The target was MraZ, a bacterial transcriptional regulator. Its site combined a helical surface, where aromatic and aliphatic side chains lay among charged ones, with neighbouring strands and loops. A minibinder of 64 residues lay across it on two helices. Every gain, loss or lack of change described here is a computed estimate rather than a measurement, as is every structure.

Target sequence: MDGFYGQYSVVMDEKGRISLPSKLRPSFQEGAQEADNFILTKGLDGCLALYPRRQWEQIQRRLDALSFTRKDFRYFSRLLHSGAVLITLDRQGRLLIPSHLQKEASLEKDLLVIGAYRWIEIWNPSHYKQYLDQYGQSYEEVAEKLFDPKDWQSE

Starting binder sequence: SLTAEQYRQRSSRVLHATLQLLDEAEDDPKVDDGEMKEIVMTGIKMLYALDKKVARAEAREAAQ

Each variant was compared with the parent sequence, meaning the best design at that point.

The D33E variant's affinity for the target was estimated to be lower than that of the parent sequence. Asp33, on the binder's second helix, had formed a salt bridge with target Arg62 and rested against Leu66. Glutamate keeps the charge but carries it one methylene farther out, which may have spoiled the pairing, although the variant could not be placed reliably on the target.

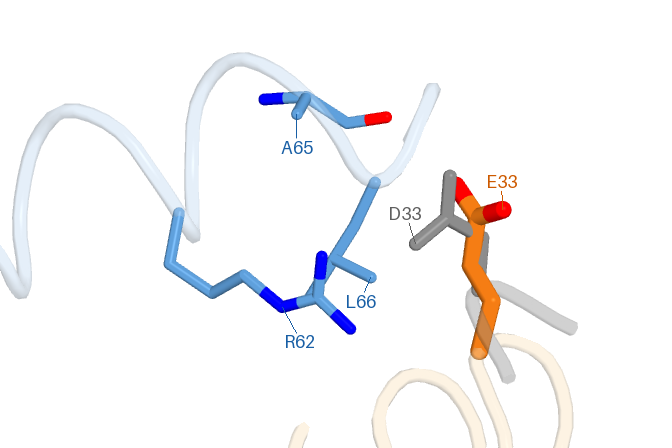
D33E beside target Arg62 and Leu66, with the old side chain in gray, the new one in orange and target residues in blue. Dashes in these pictures mark polar contacts in a single prediction; some don't hold up in repeat predictions, and the text doesn't count them.

Carrying M36Y, the design was predicted to be a stronger binder than the parent sequence. Binder Met36 had touched target Leu66, whereas tyrosine reached Arg62 as well. A flat ring of this size probably suited the arginine, which offers both an aliphatic stem and a planar cation. Nearby, binder Glu26 gained contact with target Gln58 and Ile59, while some packing elsewhere lapsed. M36Y was carried forward.

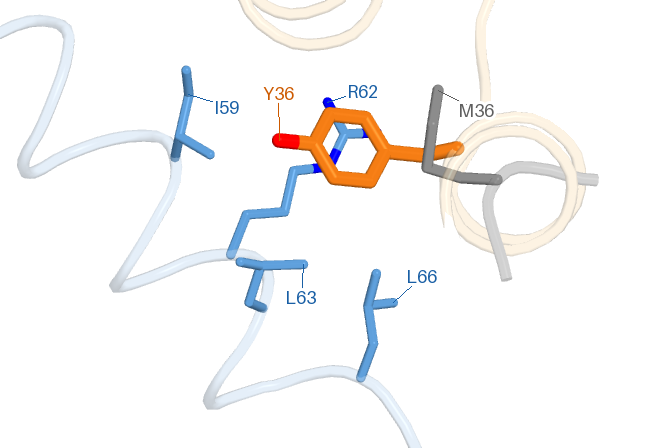
M36Y with target Ile59, Arg62, Leu63 and Leu66.

Once given D51H, the binder was expected to bind the target far less readily. Binder Asp51 had lain against target Tyr75 and hydrogen-bonded to it. A carboxylate is a good acceptor for a phenolic hydroxyl, and the bulkier imidazole may have been unable to match its geometry. No dependable structure emerged to confirm this.

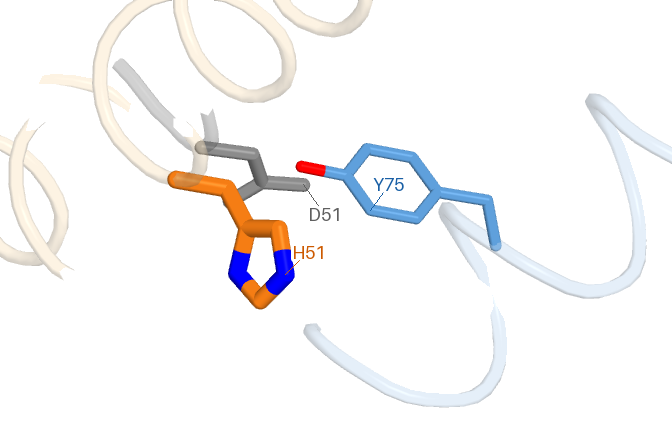
D51H next to target Tyr75.

With I44F, the modelled binder held the target much less firmly. Ile44, on the binder's second helix, had nestled among target Asp72, Tyr75 and Phe76. The variant's binding position was uncertain, but a rigid phenyl ring was plausibly too large for a space that accommodated a branched aliphatic group.

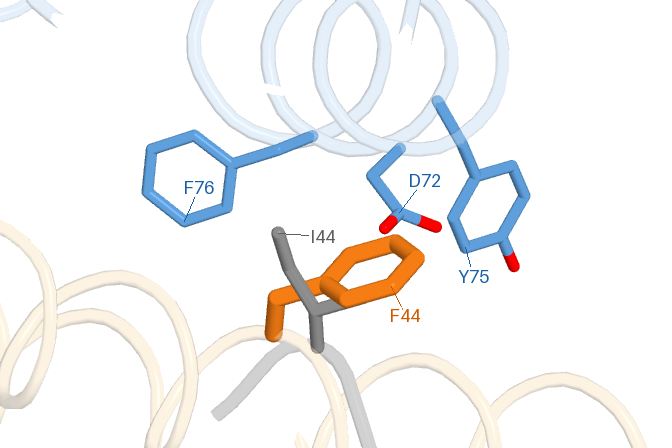
I44F among target Asp72, Tyr75 and Phe76.

By the model's reckoning, the D23A variant was a far stronger binder than the parent sequence. Asp23, on the binder's first helix, had formed a salt bridge and a backbone hydrogen bond with target Arg118, hydrogen-bonded to Gln55 and touched Tyr51. Alanine instead lay against target Trp119. Binder Gln20 gained a hydrogen bond to target Tyr51, while binder Glu26 lost a salt bridge to target Arg62. Stripping water from a carboxylate in this partly aromatic setting may have cost more than its polar bonds repaid. D23A joined M36Y in the parent sequence.

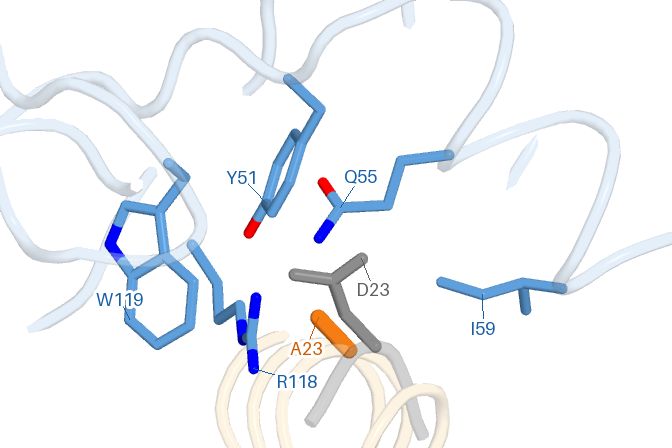
D23A with target Tyr51, Gln55, Arg118 and Trp119.

L47M left the binder's predicted hold on the target looser than that of the parent sequence. Binder Leu47 had leaned on target Tyr75 and made a backbone hydrogen bond to it; methionine merely grazed Leu79. Other second-helix contacts also disappeared, including the hydrogen bond from binder Lys37 to the backbone of target Ser67. The flexible, unbranched side chain may have seated this helix less well.

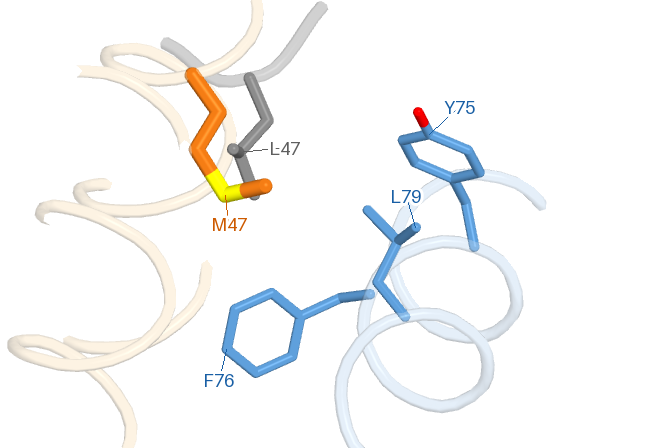
L47M near target Tyr75, Phe76 and Leu79.

The affinity of the A25D variant was estimated to be far below that of the parent sequence. Both alanine and aspartate at this first-helix position only skimmed target Arg62, so direct contacts did not explain the drop. Elsewhere, the losses included the hydrogen bond between binder Gln20 and target Tyr51. Aspartate, a much poorer helix former than alanine, may have disturbed the binder's own structure.

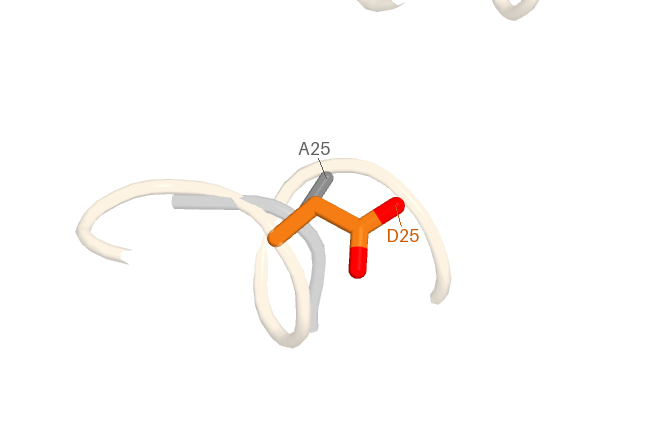
A25D on the binder, with no target residue near enough to be drawn.

Carrying Y36F, the design was predicted to bind about as well as the parent sequence. Phenylalanine retained the contacts with target Arg62 and Leu66 and added Leu63. This suggested that the ring mattered more than the hydroxyl at binder position 36. Tyrosine was retained.

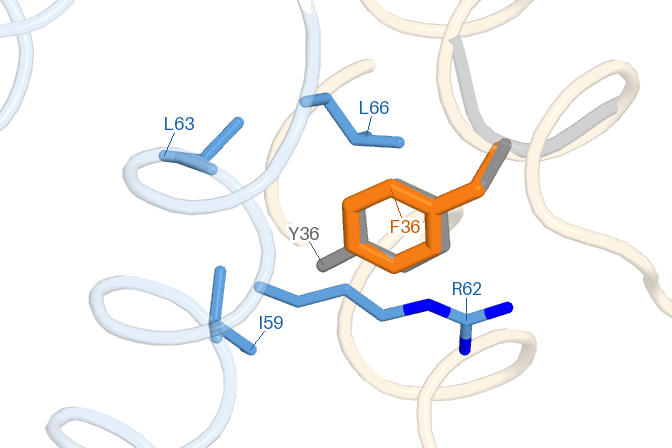
Y36F beside target Ile59, Arg62, Leu63 and Leu66.

Bearing Y48W, the binder was expected to engage the target less readily. Binder Tyr48 had hydrogen-bonded to target Asp72 while lying against Tyr75. Tryptophan touched both but lacked the hydrogen bond, and binder Asp51 ceased to pack against target Tyr75. Here the hydroxyl appeared to contribute something that a larger ring could not replace.

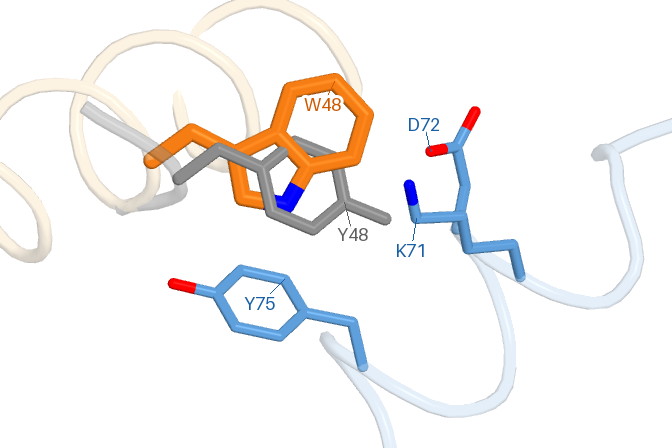
Y48W with target Lys71, Asp72 and Tyr75.

With L22D, the binder was computed to hold the target far less firmly. Leu22, on the binder's first helix, had made nonpolar contact with target Ile59 and Phe76. The variant yielded no trustworthy arrangement of the complex. Aspartate presumably removed hydrophobic packing and put a charge against side chains unable to solvate it.

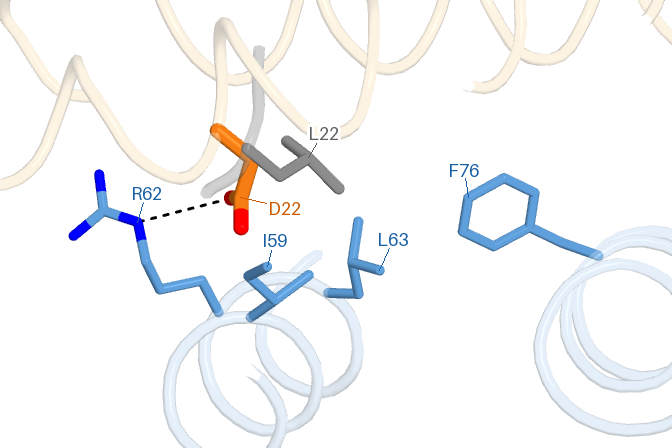
L22D among target Ile59, Arg62, Leu63 and Phe76.

The model judged the S12L variant a weaker binder than the parent sequence. Binder Ser12 had hydrogen-bonded to target Lys42, on one of the strands, and leucine could only rest against that lysine. Target Leu44 meanwhile gained contact with binder Arg13 and lost it with Ala17. The added nonpolar surface apparently did not make up for the polar bond.

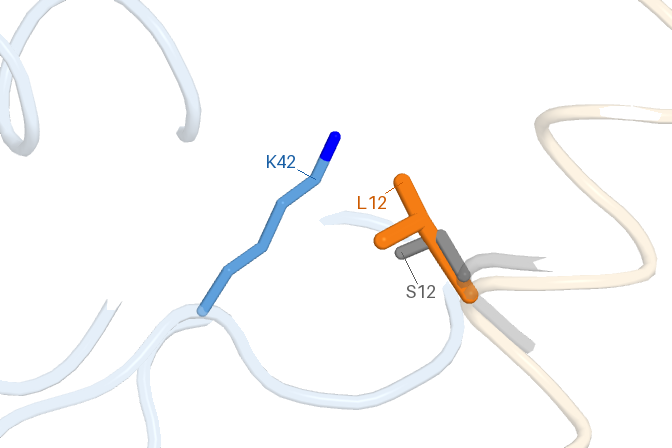
S12L next to target Lys42.

A49K left the predicted hold on the target much as it was. Neither alanine nor lysine at this position in the binder's second helix made lasting contact with the target, which probably explained why added length and charge were tolerated. The substitution was not kept.

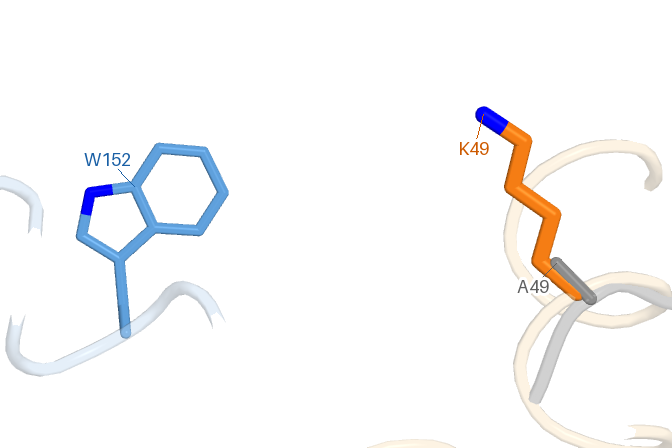
A49K with target Trp152.

The Y36W variant's affinity was estimated to be lower than that of the parent sequence. Tryptophan preserved the tyrosine's contacts with target Arg62 and Leu66 and extended to Ile59 and Leu63, so the contacts alone did not account for the decline. The fused indole may have fitted less comfortably than a single ring despite touching more of the target.

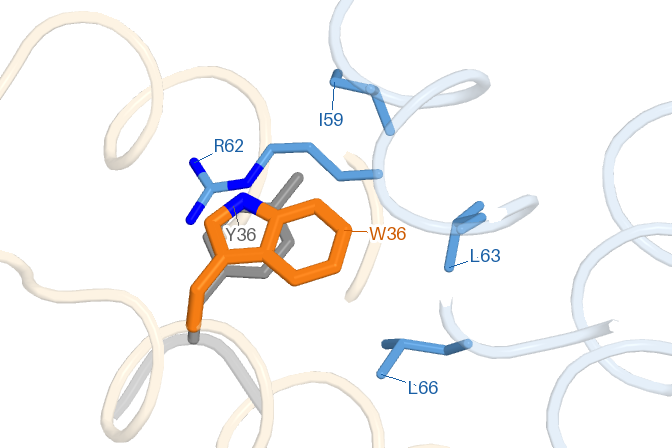
Y36W among target Ile59, Arg62, Leu63 and Leu66.

Carrying E24Q, the design was predicted to bind little differently from the parent sequence. Acid and amide alike lay against target Trp119, suggesting that this first-helix contact did not depend on charge. Binder Glu26 regained its salt bridge with target Arg62 without evident benefit, and the binder's Glu24 stayed.

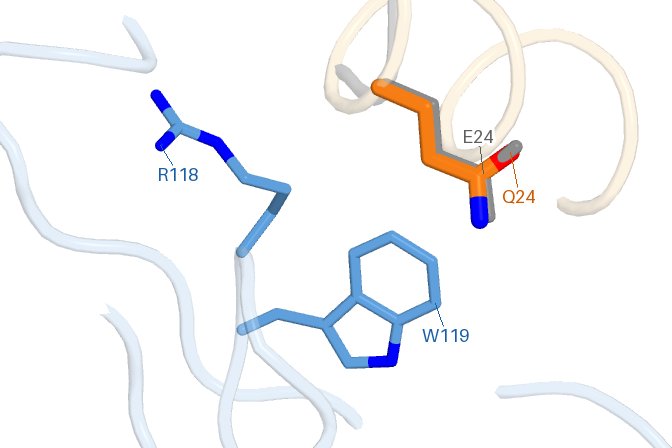
E24Q beside target Arg118 and Trp119.

Given R10K, the binder was expected to bind essentially as before. The exchange conserved the positive charge at a first-helix position where neither side chain consistently met the target. Packing between binder Asp51 and target Tyr75 was lost at no apparent cost, and the parent sequence remained unchanged.

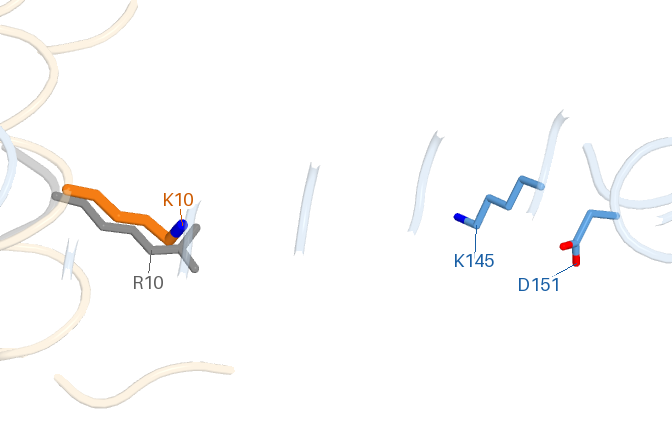
R10K with target Lys145 and Asp151.

With E26V, the modelled binder held the target more firmly. Glu26, at the end of the binder's first helix, had touched only target Gln58. Valine lay against Gln58, Ile59 and Arg62 and made a backbone hydrogen bond to the arginine. Binder Ala25 and Ala23 gained backbone hydrogen bonds to target Arg62 and Gln55, respectively, although some packing was lost, including that of binder Tyr36 against target Leu66. A compact nonpolar side chain probably let this helix end settle better against the target helix. E26V was carried forward.

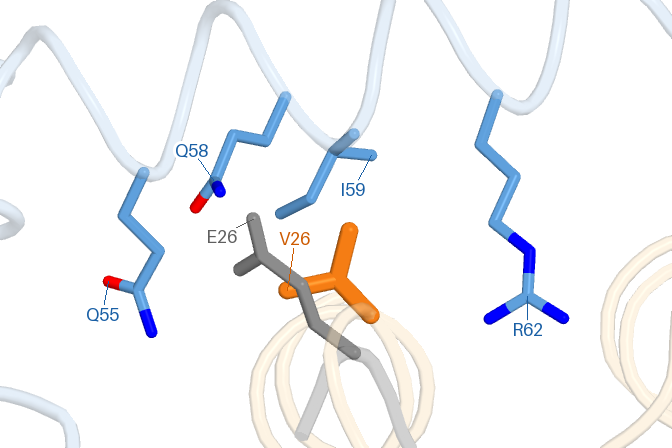
E26V with target Gln55, Gln58, Ile59 and Arg62.

By the model's reckoning, the Y36L variant was a weaker binder than the parent sequence. Leucine touched target Arg62, as tyrosine had, and also Leu66. However, the backbone hydrogen bonds linking binder Ala25, Val31 and Asp32 to that arginine vanished. The flat ring may have held the arginine in place for these bonds in a way that leucine could not.

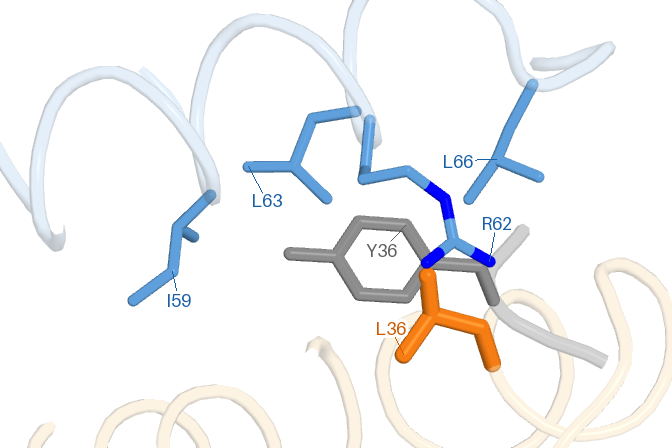
Y36L near target Ile59, Arg62, Leu63 and Leu66.

The best design overall was D23A/E26V/M36Y, which was predicted to bind far better than the starting binder, through a confidently modelled interface.

Final binder sequence: SLTAEQYRQRSSRVLHATLQLLAEAVDDPKVDDGEYKEIVMTGIKMLYALDKKVARAEAREAAQ

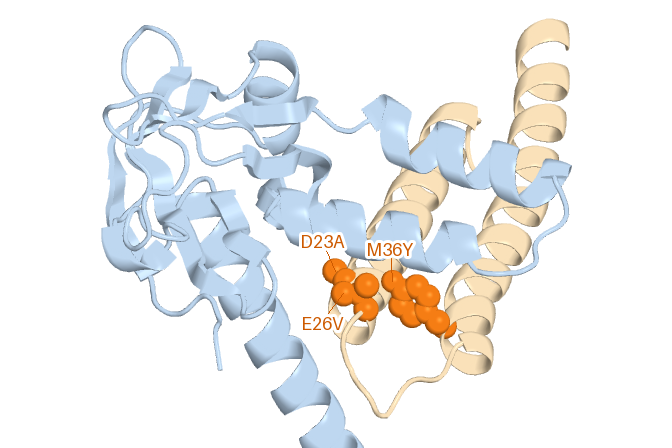
The whole final complex, with the target in pale blue, the binder in pale orange and the side chains that differ from the start as orange spheres.

Taken together, the predictions favored a closely fitted hydrophobic centre. Binder Leu15, Leu22, Val40 and Ile44 gathered around target Phe76, while binder Leu19 met target Tyr51, Trp56 and Leu80. Where this surface was varied, branched aliphatic side chains were preferred: leucine at binder positions 22 and 47, and isoleucine at 44. Toward the end of the first helix, small nonpolar residues fared better than acids, with Ala23 facing target Tyr51 and Trp119, Val26 facing target Ile59 and Arg62, and Ala25 alongside. Binder position 36 was best served by a single aromatic ring, tyrosine or phenylalanine, against target Arg62.

Around this centre, the predictions favored polar groups of the proper reach: binder Ser12 for target Lys42, Asp33 for target Arg62, Tyr48 for target Asp72 and Asp51 for target Tyr75. Binder positions 10, 24 and 49 tolerated the substitutions tried. The predictions argued against aspartate at binder positions 22, 23 and 25, oversized rings at 36 and 44, and larger replacements for the polar residues already paired with the target.